Student: What is the starting design, and how does it sit on its target?

Tutor: It is a 71-residue minibinder against a WYL domain-containing protein from Oscillospiraceae.

Target sequence: MKKYLLKVRYALSGLRVYEVETDNIYRIIGKIICTSMEHIVRIDFSQFTLERLQYWIDEGFKINKYKEPVLSEDESEDVE

Starting binder sequence: QLPLDPYGRKRIEFGDGTFLVIERDVNDPNLYHVTVYDRNGRPAFAETTTDRVMKDVIMRLLMKLDEYLRQ

Here is the predicted structure of the unmutated complex.
């Protein structure tokens, strides 16, 4: 598990900064793309450091904690 | 739903130099080509899909890209 900062550029809404802990950053990138209702132009990502976090806070961004959604996994609908 | 450019193409840049392209098939408006490019601008993985299963294809190709880049 590693911690990341992501900067997502949405086509209309602008920039959002996320903090996330994951073992696969491209899985997170894919879920951001697949759950977005708006076109995404670019996703930048880097390993988390306090310096990078402070840089975005100083630039006036809110840091959003990304909670990874569960896409369709085979739950079997709890039919038991 | 992803908005496409006038030619049915969408490009999403990743900050490490890789990128994803989704484009509509020239002949079949129900088909899309999804391609993930490596840091050298070469296609690493590609799959043809429909809109209904587009999310599954995007997830699969990006997970493959992650494995590819770790080597």

The structures and binding outcomes here are all computed, with no measurements behind them. The binder's first strand pairs with a target strand, through backbone hydrogen bonds from binder E13 and G15 to target V41 and I43. The binder's helix lies along the target helix spanning Y26 to C34. Each trial is compared with the parent sequence, the best design so far.

Student: Binder I12 rests on target I33 and I40, while P6 and D51 have no steady contact. Is P6Y/I12F/D51F predicted to out-bind the parent sequence?

Tutor: No, it falls far short. F12 keeps the same partners and F51 reaches target M37 and E38, but binder E13 loses its backbone bonds to V41 and I43. Disrupted strand pairing is a likely cause, though no single replacement can be blamed.

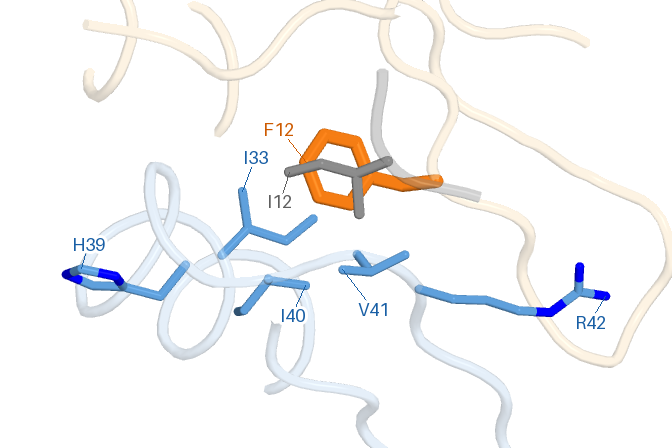
I12F beside target I33, H39, I40, V41 and R42, with the old side chain gray, the new one orange and target residues blue. The close-ups each come from a single predicted structure, whose polar contacts are dashed; the text counts only contacts that most of the models share.

Student: Besides I12 on target I33 and I40, binder M63 touches target R27 and L65 touches Y26. Any predicted penalty from I12P/M63V/L65F?

Tutor: Yes, a large one, and no reliable bound arrangement emerges. Proline lacks a backbone NH and may distort the pairing strand, while valine is a poor helix former.

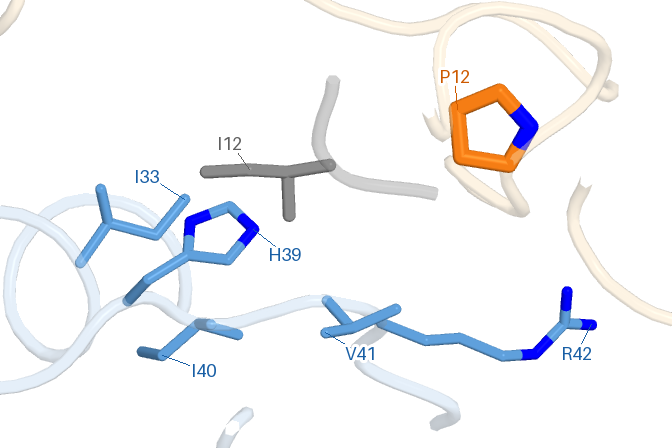
I12P near target I33, H39, I40, V41 and R42, with the variant laid onto the earlier design's pose.

Student: Binder K10 lies against target H39, L62 against Y26 and I29, and D51 has no steady partner. What does K10R/D51F/L62F do to the modelled interaction?

Tutor: It tightens it, so this becomes the parent sequence. R10 stays on H39, F51 meets target C34, and F62 sits against Y26, although binder D16 loses its hydrogen bond to that tyrosine. Aromatic cover at both ends of the target helix may help, but the credit is shared: D51F was also in the first, unsuccessful trial.

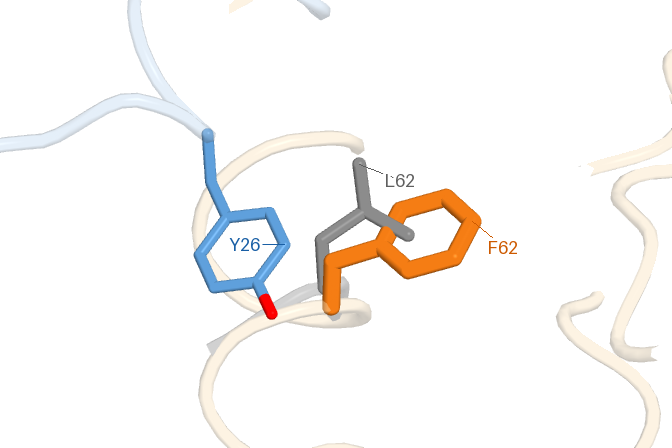
L62F beside target Y26, with the old binder laid onto the new pose.

Student: Now binder R10 touches target H39, K55 covers G30, K31 and C34, and M63 touches Y26. Evaluate R10H/K55G/M63F: better, worse or equivalent?

Tutor: A worse binder, by prediction. H10 adds a hydrogen bond to the target I40 backbone and F63 touches N24 and Y26, but G55 only grazes G30 and C34. Glycine probably costs both packing and helix stability.

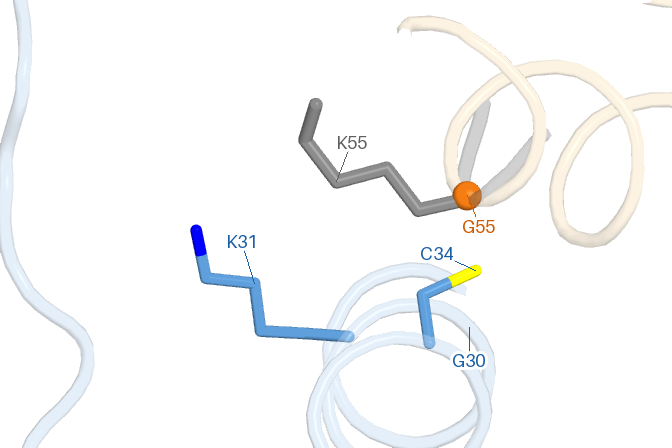
K55G beside target G30, K31 and C34.

Student: Binder I12 contacts target I33, I40 and I43, and K55 still covers G30, K31 and C34. Does I12F/K55A gain or lose predicted affinity?

Tutor: Neither, so the parent sequence stays. F12 keeps I33 and I40 but not I43, and A55 retains all the lysine's partners. A methyl group seems enough for that patch.

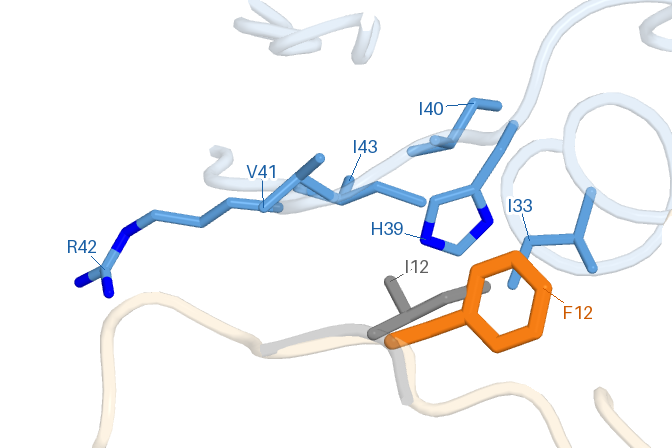
I12F among target I33, H39, I40, V41, R42 and I43.

Student: Binder F51 touches target C34, M59 spans N24, Y26 and R27, and M63 touches Y26. Is F51H/M59F/M63L expected to out-bind the parent sequence?

Tutor: No, it falls far short, and its placement on the target is uncertain. Perhaps a rigid ring cannot fit where the flexible M59 does, or histidine is too polar at 51.

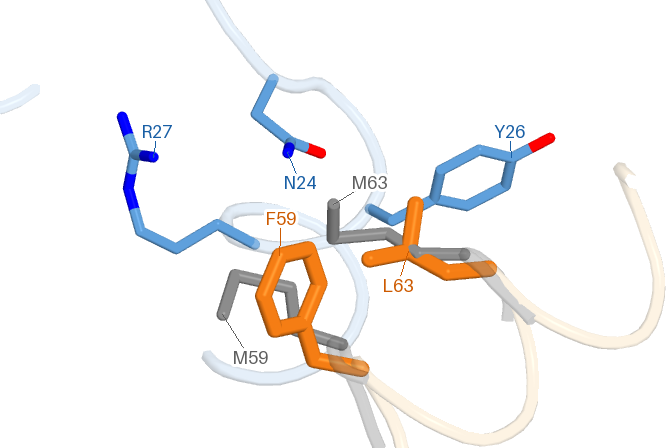
M59F and M63L near target N24, Y26 and R27.

Student: Binder F14 sits against target I29 and I43, L20 grazes I33, and D66 touches Y26. Any computed penalty from F14Y/L20H/D66E?

Tutor: Yes, a heavy one. Y14 keeps I43 but leaves I29, while H20 and E66 have the same partners as before. Polar groups at 14 and 20 may be costly to bury near the target's isoleucines.

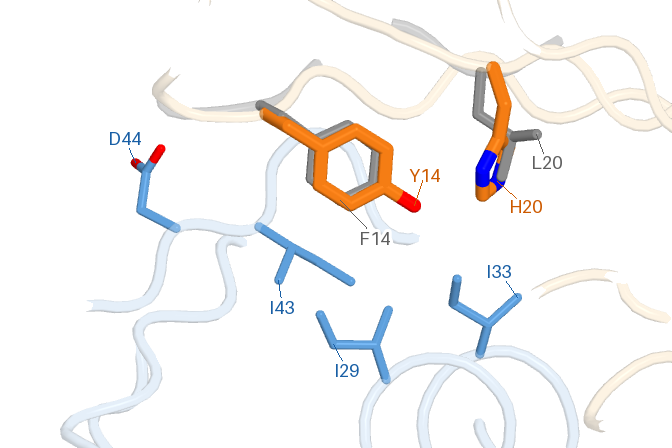
F14Y and L20H near target I29, I33, I43 and D44.

Student: Binder G15 makes backbone hydrogen bonds to target I43 and D44, L20 grazes I33, and M59 spans N24, Y26 and R27. What does G15N/L20V/M59S do in the model?

Tutor: It loosens the interaction. N15 bonds to D44 and the F45 backbone but gives up the I43 pairing, and V20 has no steady contact. S59 touches Y26 and bonds to the R27 backbone. The new polar contacts apparently do not repay the lost pairing and packing.

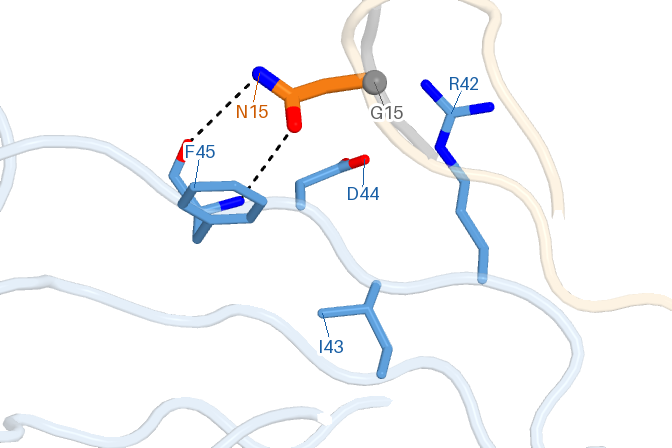
G15N beside target R42, I43, D44 and F45.

Student: Binder E13 pairs with target V41 and I43, F51 touches C34, and I58 rests on G30 and I33. Is E13R/F51W/I58V a better, worse or equivalent binder?

Tutor: It is predicted to be worse. R13 keeps the backbone pairing and W51 adds a hydrogen bond to the C34 backbone, but the shorter V58 no longer reaches I33. That gap may matter, as may placing a positive charge near target R42.

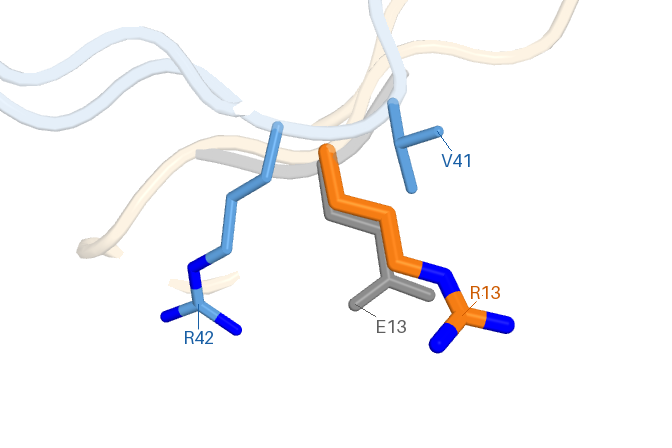
E13R beside target V41 and R42.

Student: Binder Q1 only brushes target S36, and I58 rests on G30 and I33. Does Q1I/I58L lose or gain computed affinity?

Tutor: Neither, and it is not carried forward. I1 has no steady contact, while L58 keeps both G30 and I33. Leucine matches isoleucine in size and hydrophobicity, which probably lets it do the same job.

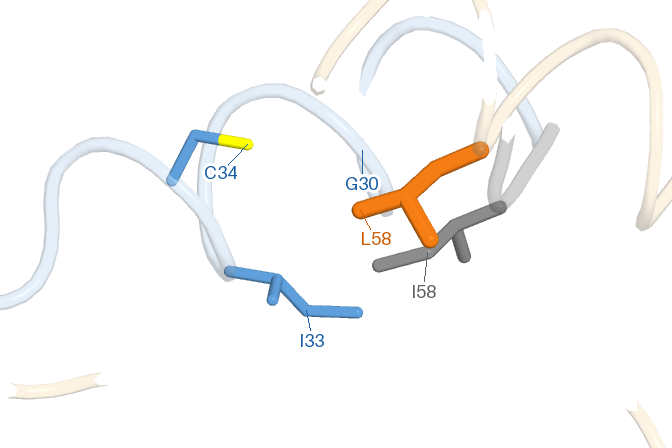
I58L beside target G30, I33 and C34.

Student: Binder F62 and M63 both lie against target Y26. Can F62W/M63F out-bind the parent sequence in the prediction?

Tutor: No, it falls far short. Both stay on Y26, and W62 extends to target I29 and I43, which binder F14 stops touching. The larger ring may crowd out its neighbor rather than fill empty space.

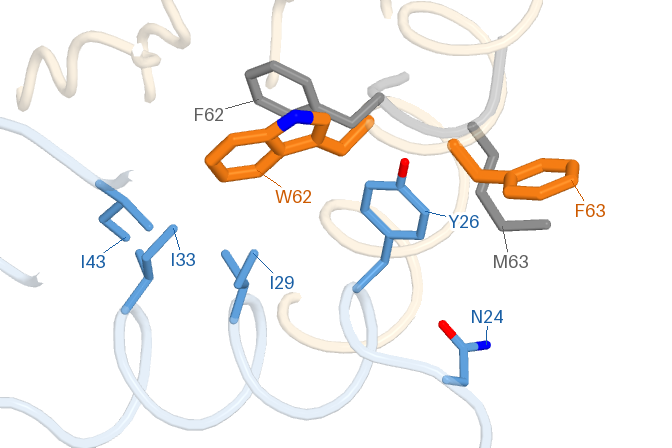
F62W and M63F near target N24, Y26, I29, I33 and I43.

Student: Binder L4 has no steady contact, R10 touches target H39, and I58 rests on G30 and I33. Any expected penalty from L4K/R10K/I58R?

Tutor: Yes, a large one, with no dependable pose. The starting design docks with lysine at 10, so suspicion falls more on R58, a long, charged side chain on a nonpolar patch.

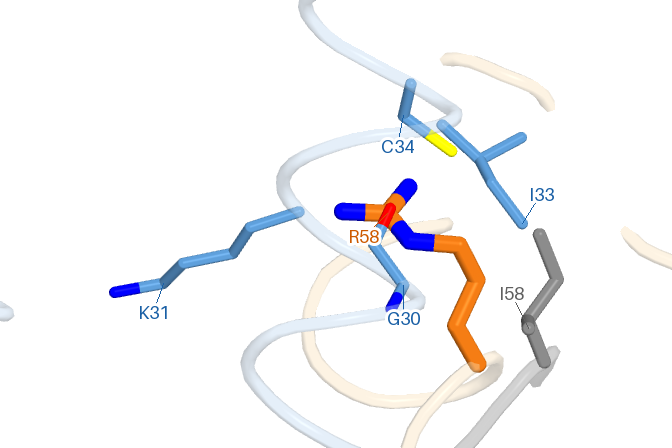
I58R near target G30, K31, I33 and C34, with the variant laid onto the earlier design's pose.

Student: Binder F14 sits against target I29 and I43, and K55 covers G30, K31 and C34. What does F14I/K55A do to the predicted interaction?

Tutor: It tightens it, and this becomes the parent sequence. A55 keeps its patch, while I14 only skims target R42, I43 and F45, so the contacts do not explain the gain. Isoleucine suits a strand, and alanine suits a helix and removes a positive charge near target K31. K55A earlier tied alongside I12F, which hints at a role for F14I, but neither is tested alone.

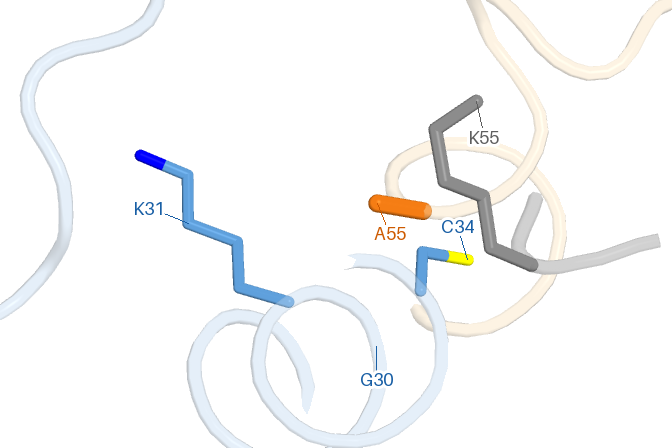
K55A beside target G30, K31 and C34.

Student: Binder I14 skims target R42, I43 and F45, and M59 spans N24, Y26 and R27. Evaluate I14W/M59K.

Tutor: A far worse binder, as modelled. W14 reaches target Y26, I29 and F45, and K59 keeps the methionine's partners, but binder R10 loses a hydrogen bond to target H39. Tryptophan may be too bulky here, and lysine may be repelled by target R27.

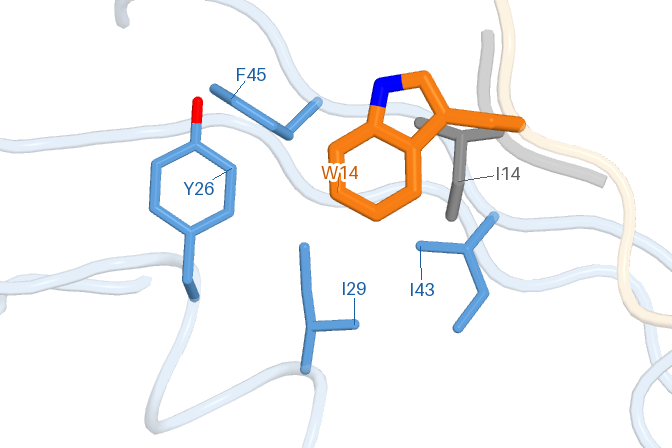
I14W among target Y26, I29, I43 and F45.

Student: Binder I12 touches target I33 and I40, while binder N27 and L69 make no steady contact. Does I12F/N27D/L69E gain or lose predicted affinity?

Tutor: It loses affinity. F12 adds target H39, and neither new acidic residue settles against the target. The contacts offer no clear reason; the cost could lie within the binder's own fold.

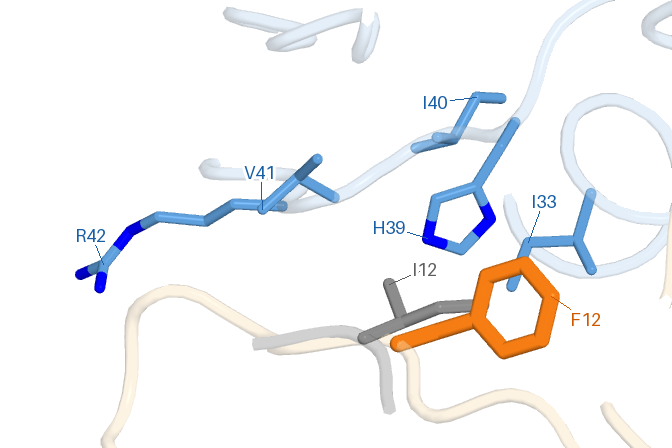
I12F beside target I33, H39, I40, V41 and R42.

Student: Binder G15 pairs with target I43, and M59 spans N24, Y26 and R27. Is G15K/M59Y predicted to out-bind the parent sequence?

Tutor: No, it falls far short. K15 keeps the pairing and adds target D44 and F45. Y59 keeps the same partners, but binder M63 comes off Y26. The loop may need glycine's backbone freedom, or the ring at 59 may disturb the helix packing.

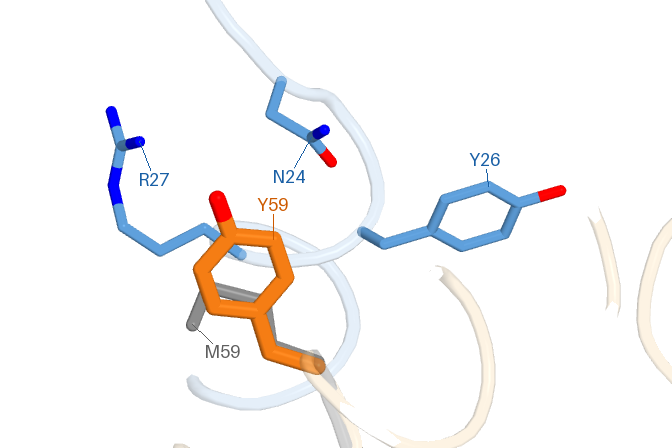
M59Y beside target N24, Y26 and R27.

Student: Binder R10 hydrogen-bonds to target H39, M54 touches C34, and M63 touches Y26. Any modelled penalty from R10Q/M54Y/M63Y?

Tutor: Yes, a large one. Q10 touches H39 without the bond, Y54 barely reaches C34, and Y63 only brushes target N24. Binder F51 also leaves C34, and A55 leaves K31, suggesting that the tyrosines keep the helix from seating closely.

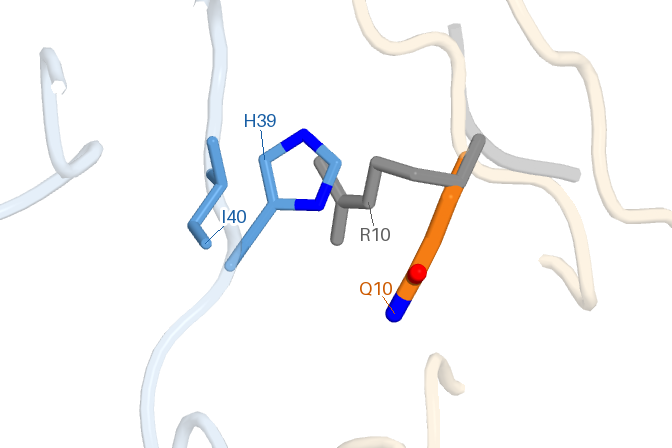
R10Q beside target H39 and I40.

Student: Binder G15 pairs with target I43, and A55 covers G30, K31 and C34. What does G15R/A55F do to the computed interaction?

Tutor: It loosens it greatly. R15 keeps the pairing and touches target F45, and F55 keeps the alanine's partners, but binder M59 loses target N24. The ring may wedge the helices apart, though losing G15 is also a plausible cause.

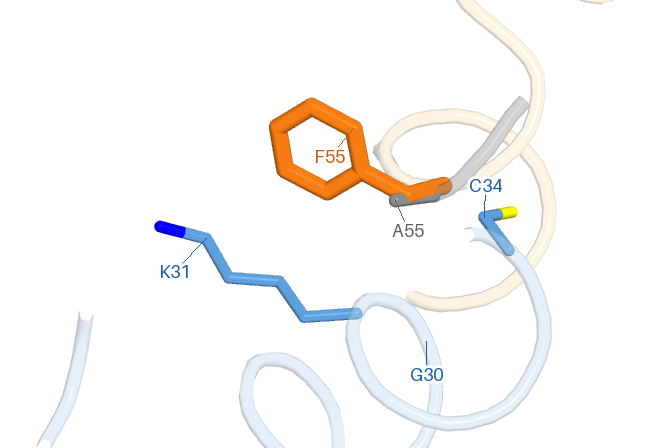
A55F beside target G30, K31 and C34.

Student: Which design comes out best overall?

Tutor: The one carrying K10R/F14I/D51F/K55A/L62F. It is predicted to bind better than the starting design, with a confidently modelled interface.

Final binder sequence: QLPLDPYGRRRIEIGDGTFLVIERDVNDPNLYHVTVYDRNGRPAFAETTTFRVMADVIMRLFMKLDEYLRQ

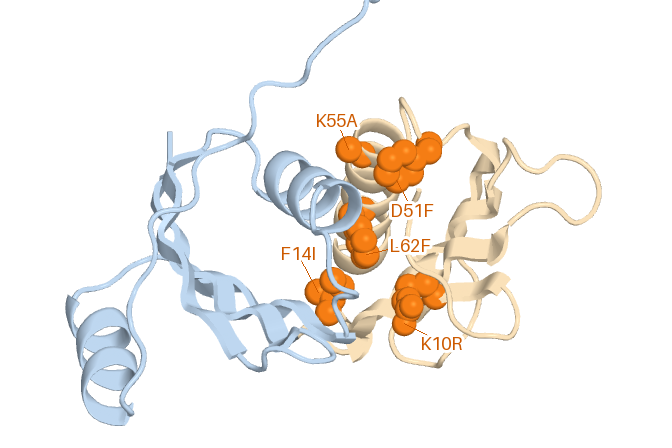
The whole final complex, with the target pale blue, the binder pale orange and side chains that differ from the start as orange spheres.

Student: So what does this target want from a binder?

Tutor: The predictions favor intact backbone pairing from binder E13 and G15 to target V41 and I43, with glycine kept at 15. Along that strand they favor arginine at 10 for target H39, a hydrophobic residue at 12 for I33 and I40, and a compact, nonpolar one at 14.

Against the target helix, they favor binder F51 and M54 on C34, a small alanine at 55 over G30, K31 and C34, and isoleucine or leucine at 58 on G30 and I33. Flexible methionines at 59 and 63, phenylalanine at 62 and a hydrogen bond from D66 surround target Y26.

They disfavor proline in the pairing strand, glycine at 55, charge at 58 or 59, tryptophan at 14 or 62, and aromatic rings at 54, 55, 59 or 63. Because the replacements come in groups, each of these preferences is an inference, but added bulk and extra contacts repeatedly fail to improve predicted binding.